Side-chain replacements in a minibinder against a Lachnospiraceae HEPN domain-containing protein

The starting design was a 65-residue minibinder that laid its second and third helices against a HEPN domain-containing protein from Lachnospiraceae. All structures and effects on binding described here were computed, not measured.

Target: MNSEDRKNLAKVRYERAVELLKAANILLKENDFKSANNRAFYSSEQAIKAVLSIIEKSSETHNGILSIFNMEFIHKPSQYFSKEDMKMFRSMGRIREASDYDDFYIANKAECENQVAQAKHILEKVYIYLNDNGVFENE

Starting design: ERKLTREEREILAEVERELERIKKGAPVTLETFFSIGRKLSKMIGSSRARRLRNELLKEFRKYLQ

Modelled complex:
């Protein structure tokens, strides 16, 4: 995949991430906390996948995405992402899993507000990375 | 802080004007934020550019609401 194709893929994924985050905000306002948790997670996942497209890495699974992200940006020194960002992304995956599949999980407003805030933080960090890598440059 | 060229100072003045319009409610898209951010990324060694990036990020957080 050439540089232009990698940037176009990152652009599409990041645009999707922004749409998902806005949907999560609407769902949070409607007190649909499980759905909001789900959308916030997929927002952050799409944003991370946009980062991975720049380095030509991919995975079909959340755990695969976590592993690649950890190896490329956390284990290797990076100015863009920290261990705290990795913990947020991992935690968001667990919250989504509970919201979707745990019959005994009770989602509440405070936890959902944190999930949405974490997604916003990740999208901000990803914005800086994508911008520094020329995504949207050829508008 | 390194010394800015005349061209760099003109670009930063343009960014400041763009940010003021955004703060006052000018319509924005995702591409608006990347266009401004790209200009600032070229000058990230400057404290002025880093300050403006922080201001841009505050507006971006509002856009993500």

Binder helix 2 ran from the target's K11, Y14, E15 and V18 across Y127 and N131 to a loop carrying F136, E137 and E139. Helix 3 lay over the target's L21, K22, L123 and Y127, forming salt bridges with E124 and D132. Each variant was built on, and compared with, the best design so far.

1. The first variant combined E31R, Y63F and Q65N. Binder E31 had paired with target K11 but sat near the like-charged E15 and E139; Y63 had rested on target K22, and Q65 had grazed the surface. The predicted effect was positive, and all three were kept. R31 lay against target E139, F63 made a backbone hydrogen bond to K22, and N65 hydrogen-bonded to K120. Relief of charge repulsion may have helped, though no replacement was tested alone.

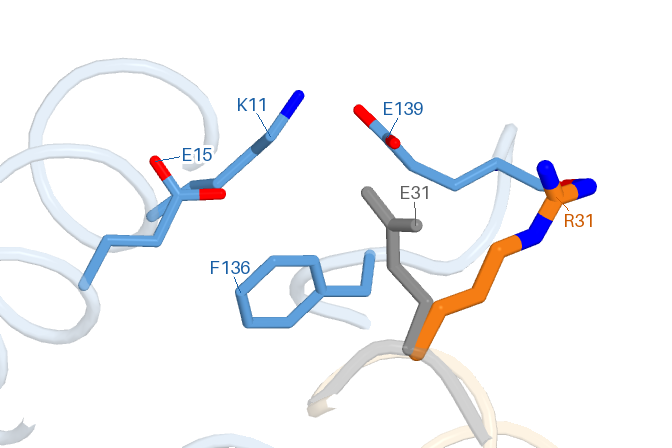
E31R near target K11, E15, F136 and E139, with the old side chain gray, the new one orange and target residues blue. These views use one predicted model apiece and draw its polar contacts as dashes; the description keeps to bonds found in a majority of the models.

2. Next came R38Q, R53E and F60H. R38 had contacted target N131 and E137, R53 had paired with D132, and F60 had packed against Y14 and Y127. The predicted effect was strongly negative. No reliable pose emerged; plausibly, a glutamate repelled target D132 and a histidine suited the aromatic surface poorly.

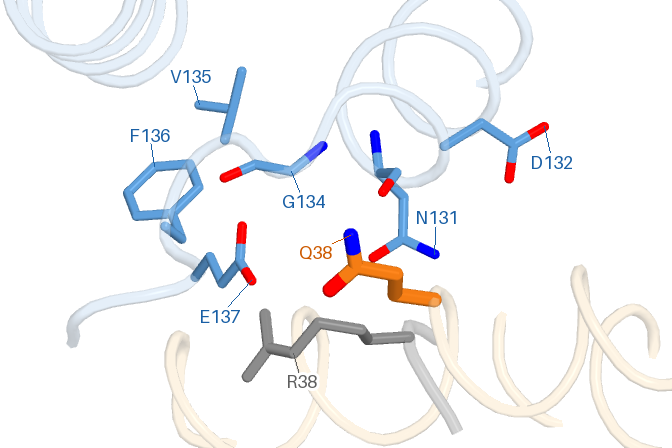
R38Q, overlaid on the earlier pose, near target N131, F136 and E137.

3. F33H, L57I and F60L replaced residues that all leaned on target Y127, with L57 also reaching I128 and F60 reaching Y14. Together they had a large negative predicted effect. H33 kept only the backbone hydrogen bond to Y127, I57 added target E124, and L60 lost Y14. Poorer nonpolar cover around Y127 is one possible cause.

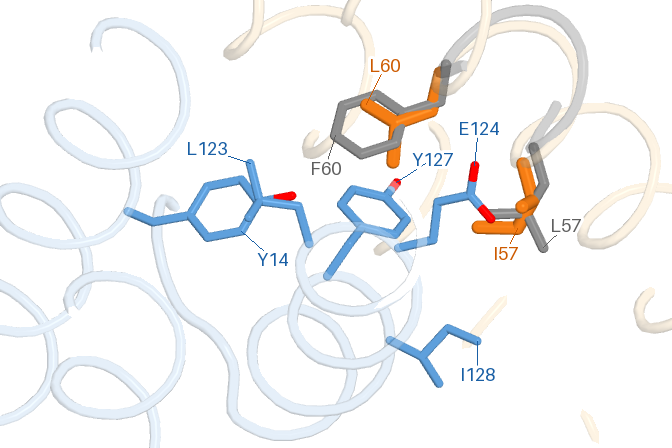
F60L and L57I near target Y14, E124, Y127 and I128.

4. F34H alone changed a ring nestled among the target's Y14, Y127, L130, N131 and F136. The predicted effect was sharply negative, leaving no trustworthy pose. Burying histidine's polar nitrogens in this largely hydrophobic patch was probably costly.

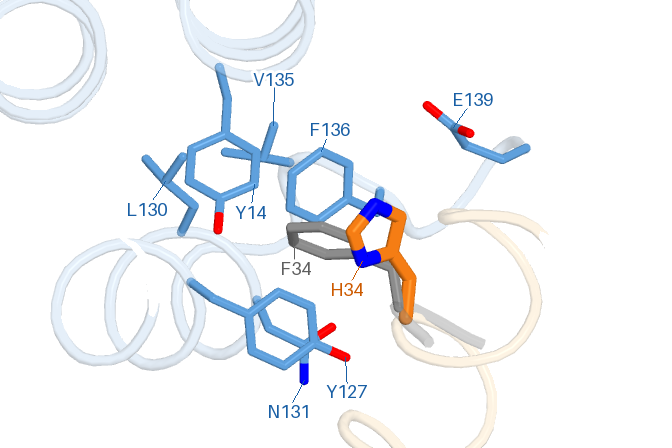
F34H among target Y14, Y127, L130 and F136.

5. R38G removed a side chain that lay on target E137, at a position whose backbone bonded to N131. The predicted effect was positive, and G38 was carried forward. Glycine only brushed the target, but binder F34 gained contact with target K11, E15 and E139, while L30 left Y14 and F136. Removing bulk may have let helix 2 settle differently.

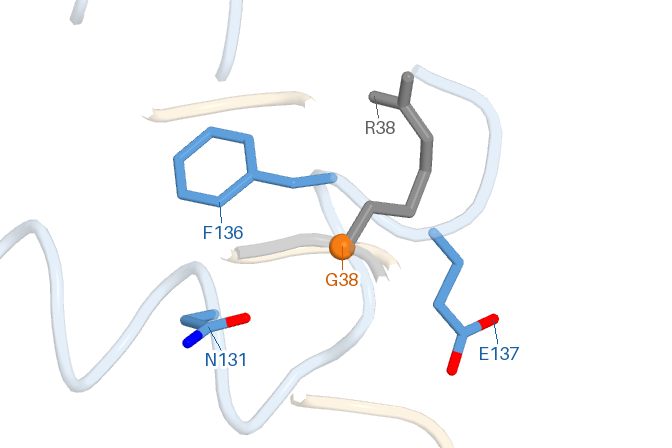
R38G near target N131, F136 and E137, with the old binder overlaid on the new pose.

6. K42R exchanged a lysine that rested on target E137 and hydrogen-bonded to its backbone. The predicted effect was neutral, so K42 stayed. Arginine kept the bond, suggesting that either long, basic side chain could serve.

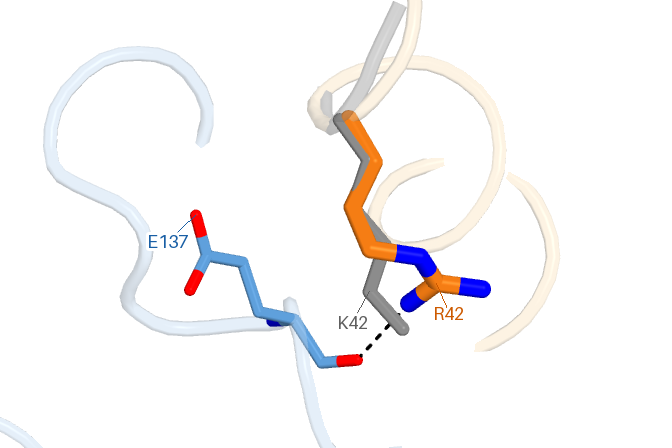
K42R beside target E137.

7. L30M, F33Y and F34Y were tried together. L30 had touched target E15 and V18, F33 had bonded to Y127 through its backbone, and F34 had spanned K11, Y14, E15, F136 and E139. A large negative predicted effect followed, with no dependable pose. A hydroxyl at position 34 may have been unwelcome, like histidine earlier, but the other replacements could also be responsible.

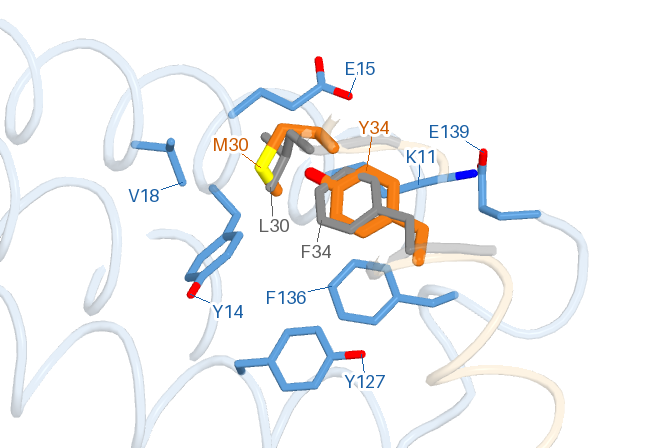
F34Y and L30M near target Y14, E15, V18 and F136.

8. This variant joined L30M with G38N and L64V. L30 had sat on target E15 and V18, G38 had skimmed the loop, and L64 had packed against V18, L21 and K120. The predicted effect was heavily negative. Without a credible pose, crowding at position 38 and valine's shorter reach remain conjectures.

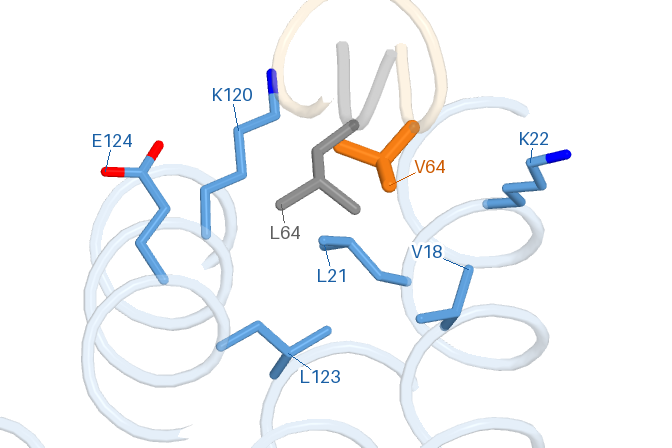
L64V near target V18, L21 and K120.

9. K58E reversed the charge of a helix 3 residue with no consistent target contact. Its predicted effect was negligible, and K58 remained. Glutamate also made no steady contact, which probably explains the indifference.

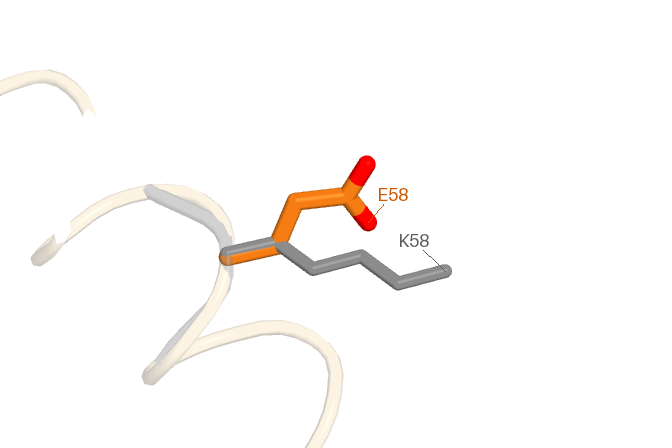
K58E, with no target residue close enough to be drawn.

10. K42T, R53V and F60A shortened side chains that had met target E137, D132 and the Y14–Y127 pair, respectively. For this combination the predicted effect was markedly negative. The pose became uncertain, perhaps because polar anchors and aromatic packing were removed together.

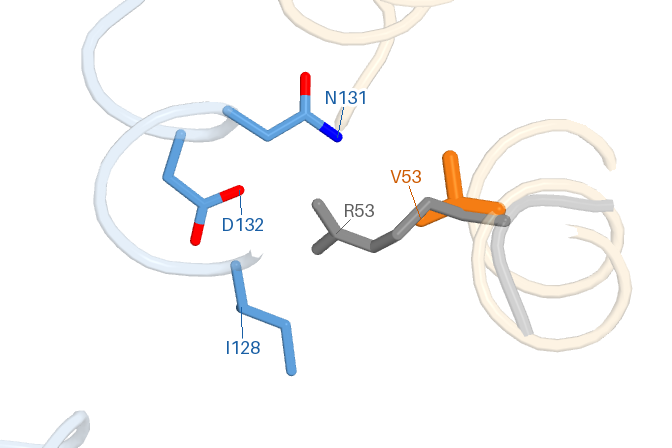
R53V, overlaid on the earlier pose, near target I128, N131 and D132.

11. R31H, G38Y and L57V came next. R31 had by now formed salt bridges with target E15 and E139, G38 had barely met the loop, and L57 had covered Y127 and I128. The predicted effect was strongly negative. H31 hydrogen-bonded to target E139, Y38 contacted G134 and E137, and V57 kept its partners. Binder F34 lost the contacts gained with G38, so renewed bulk may have displaced the helix; losing the salt bridges may also have hurt.

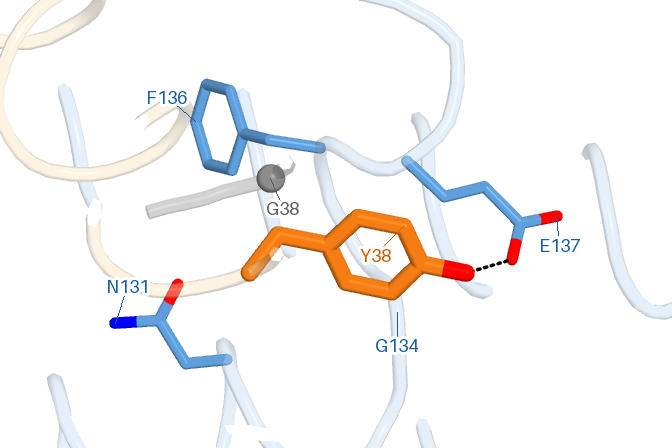
G38Y near target N131, G134, F136 and E137.

12. F33L, F34M and F60V exchanged aromatic rings for aliphatic side chains. F33 had bonded to target Y127 through its backbone, F34 had spanned K11, Y14, E15, F136 and E139, and F60 had touched Y14 and Y127. Here the predicted effect was positive, giving a new best design so far. L33 kept the bond, M34 retained target K11, F136 and E139, and V60 retained Y127. Binder S35 and G38 gained hydrogen bonds to target E139 and N131, although L64 lost its bond to N25. Smaller nonpolar residues may collectively have improved the seating of helix 2.

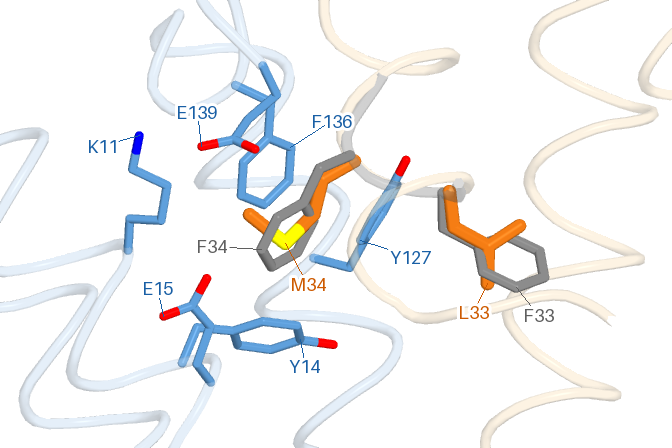
F34M and F33L near target K11, Y127, F136 and E139.

13. L30A, L33V and L56V trimmed three leucines. L30 had packed against target Y14, E15 and V18, while L33 and L56 had contacted Y127. The predicted effect was negative by a wide margin. A30 and V56 scarcely reached the target, and V33 had no steady contact. The shorter side chains probably left gaps.

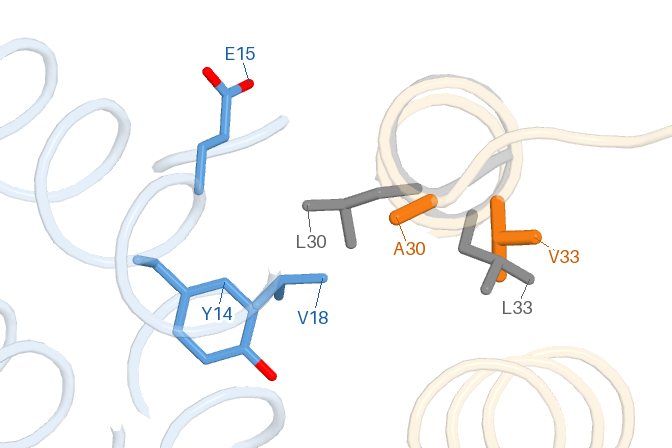
L30A and L33V near target Y14, E15 and V18.

14. M34F restored the ring where methionine had touched target K11, F136 and E139. With an essentially neutral predicted effect, M34 was retained. F34 added target Y14, E15 and Y127, but binder R31 lost its salt bridge and G38 its hydrogen bond. Either hydrophobic residue apparently fitted, so methionine alone is unlikely to explain the gain in variant 12.

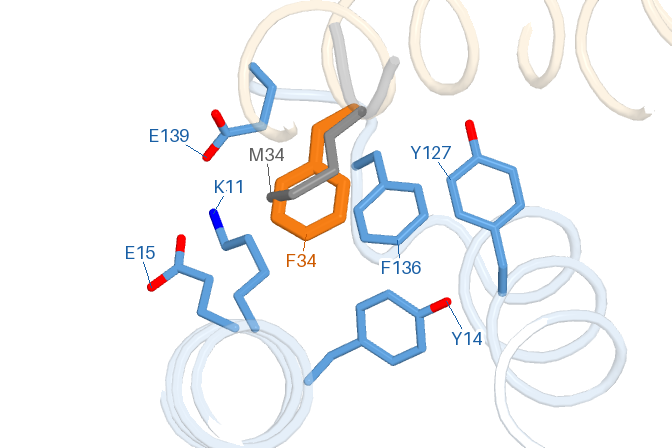
M34F among target K11, Y14, Y127, F136 and E139.

15. M34F was then combined with K42Y and L64A. M34 had met target K11, F136 and E139, K42 had held E137, and L64 had covered L21, L123 and E124. The predicted effect was severely negative, and no convincing pose was found. Since M34F alone was neutral, suspicion falls on losing the lysine, the leucine or both.

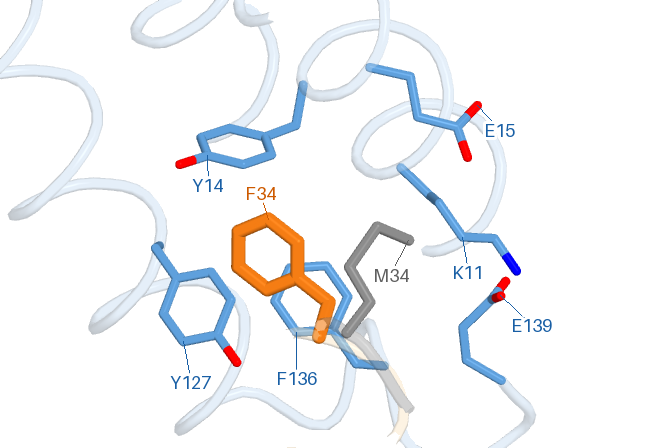
M34F, overlaid on the earlier pose, near target Y14, Y127 and F136.

16. L56V by itself shortened a residue resting on target Y127. The predicted effect was close to nil, and L56 stayed. Valine hardly touched Y127, so that contact seemed dispensable, pointing to L30A, L33V or both in variant 13.

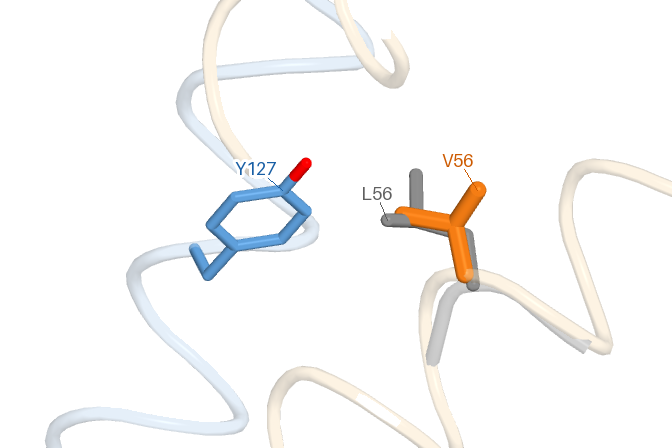
L56V beside target Y127.

17. L33F, S41R and V60F enlarged three side chains. L33 and V60 had contacted target Y127, and S41 had grazed N131 and E137. Overall the predicted effect was neutral, and none was adopted. F33 kept the backbone bond, F60 regained target Y14, and R41 bonded to D132's backbone and paired with E137. Binder K42 and L56 lost packing, possibly offsetting these gains.

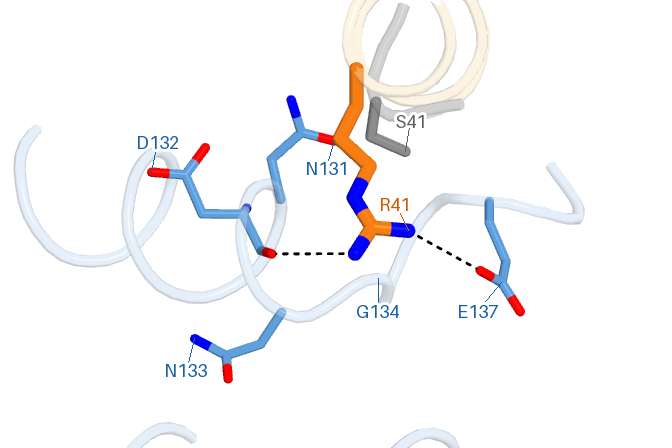
S41R near target N131, D132 and E137.

18. L30H, L33T and V60P altered the residue on target Y14, E15 and V18 and two that met Y127. Their predicted effect was deeply negative, with no reliable pose. Polar groups probably suited these surfaces badly, and proline may have disrupted helix 3.

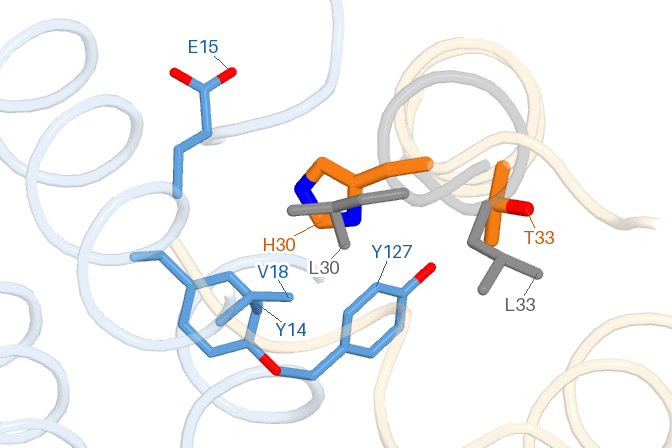
L30H and L33T, overlaid on the earlier pose, near target Y14, V18 and Y127.

The best design overall was variant 12, carrying E31R, F33L, F34M, R38G, F60V, Y63F and Q65N. Its modelled interface was confident, and its predicted binding was far better than the start's.

Final design: ERKLTREEREILAEVERELERIKKGAPVTLRTLMSIGGKLSKMIGSSRARRLRNELLKEVRKFLN

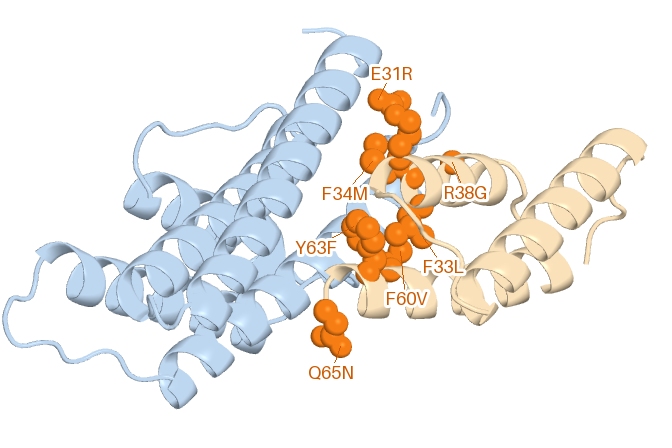
The final complex, with the target pale blue, the binder pale orange and side chains that differ from the start as orange spheres.

Against this target, the predictions favor a hydrophobic center with basic residues around it. Binder position 34 suited methionine or phenylalanine beside target F136, and glycine beat arginine at 38. Evidence from combined replacements favors leucine at 30 against target Y14 and V18, and at 64 against L21 and L123. Around target Y127, it supports leucine or phenylalanine at 33, leucine at 57, and valine or phenylalanine at 60. The acidic rim was well matched by arginine at 31 for target E139, lysine or arginine at 42 for E137, and arginines at 53 and 61 for D132 and E124, though 61 was never varied. Positions 56 and 58 tolerated the replacements tested alone. The predictions argue against histidine at 34 and, less certainly, against other polar groups in the center, bulk at 38, shortening leucines 30 and 64, acids facing the rim, and proline within helix 3.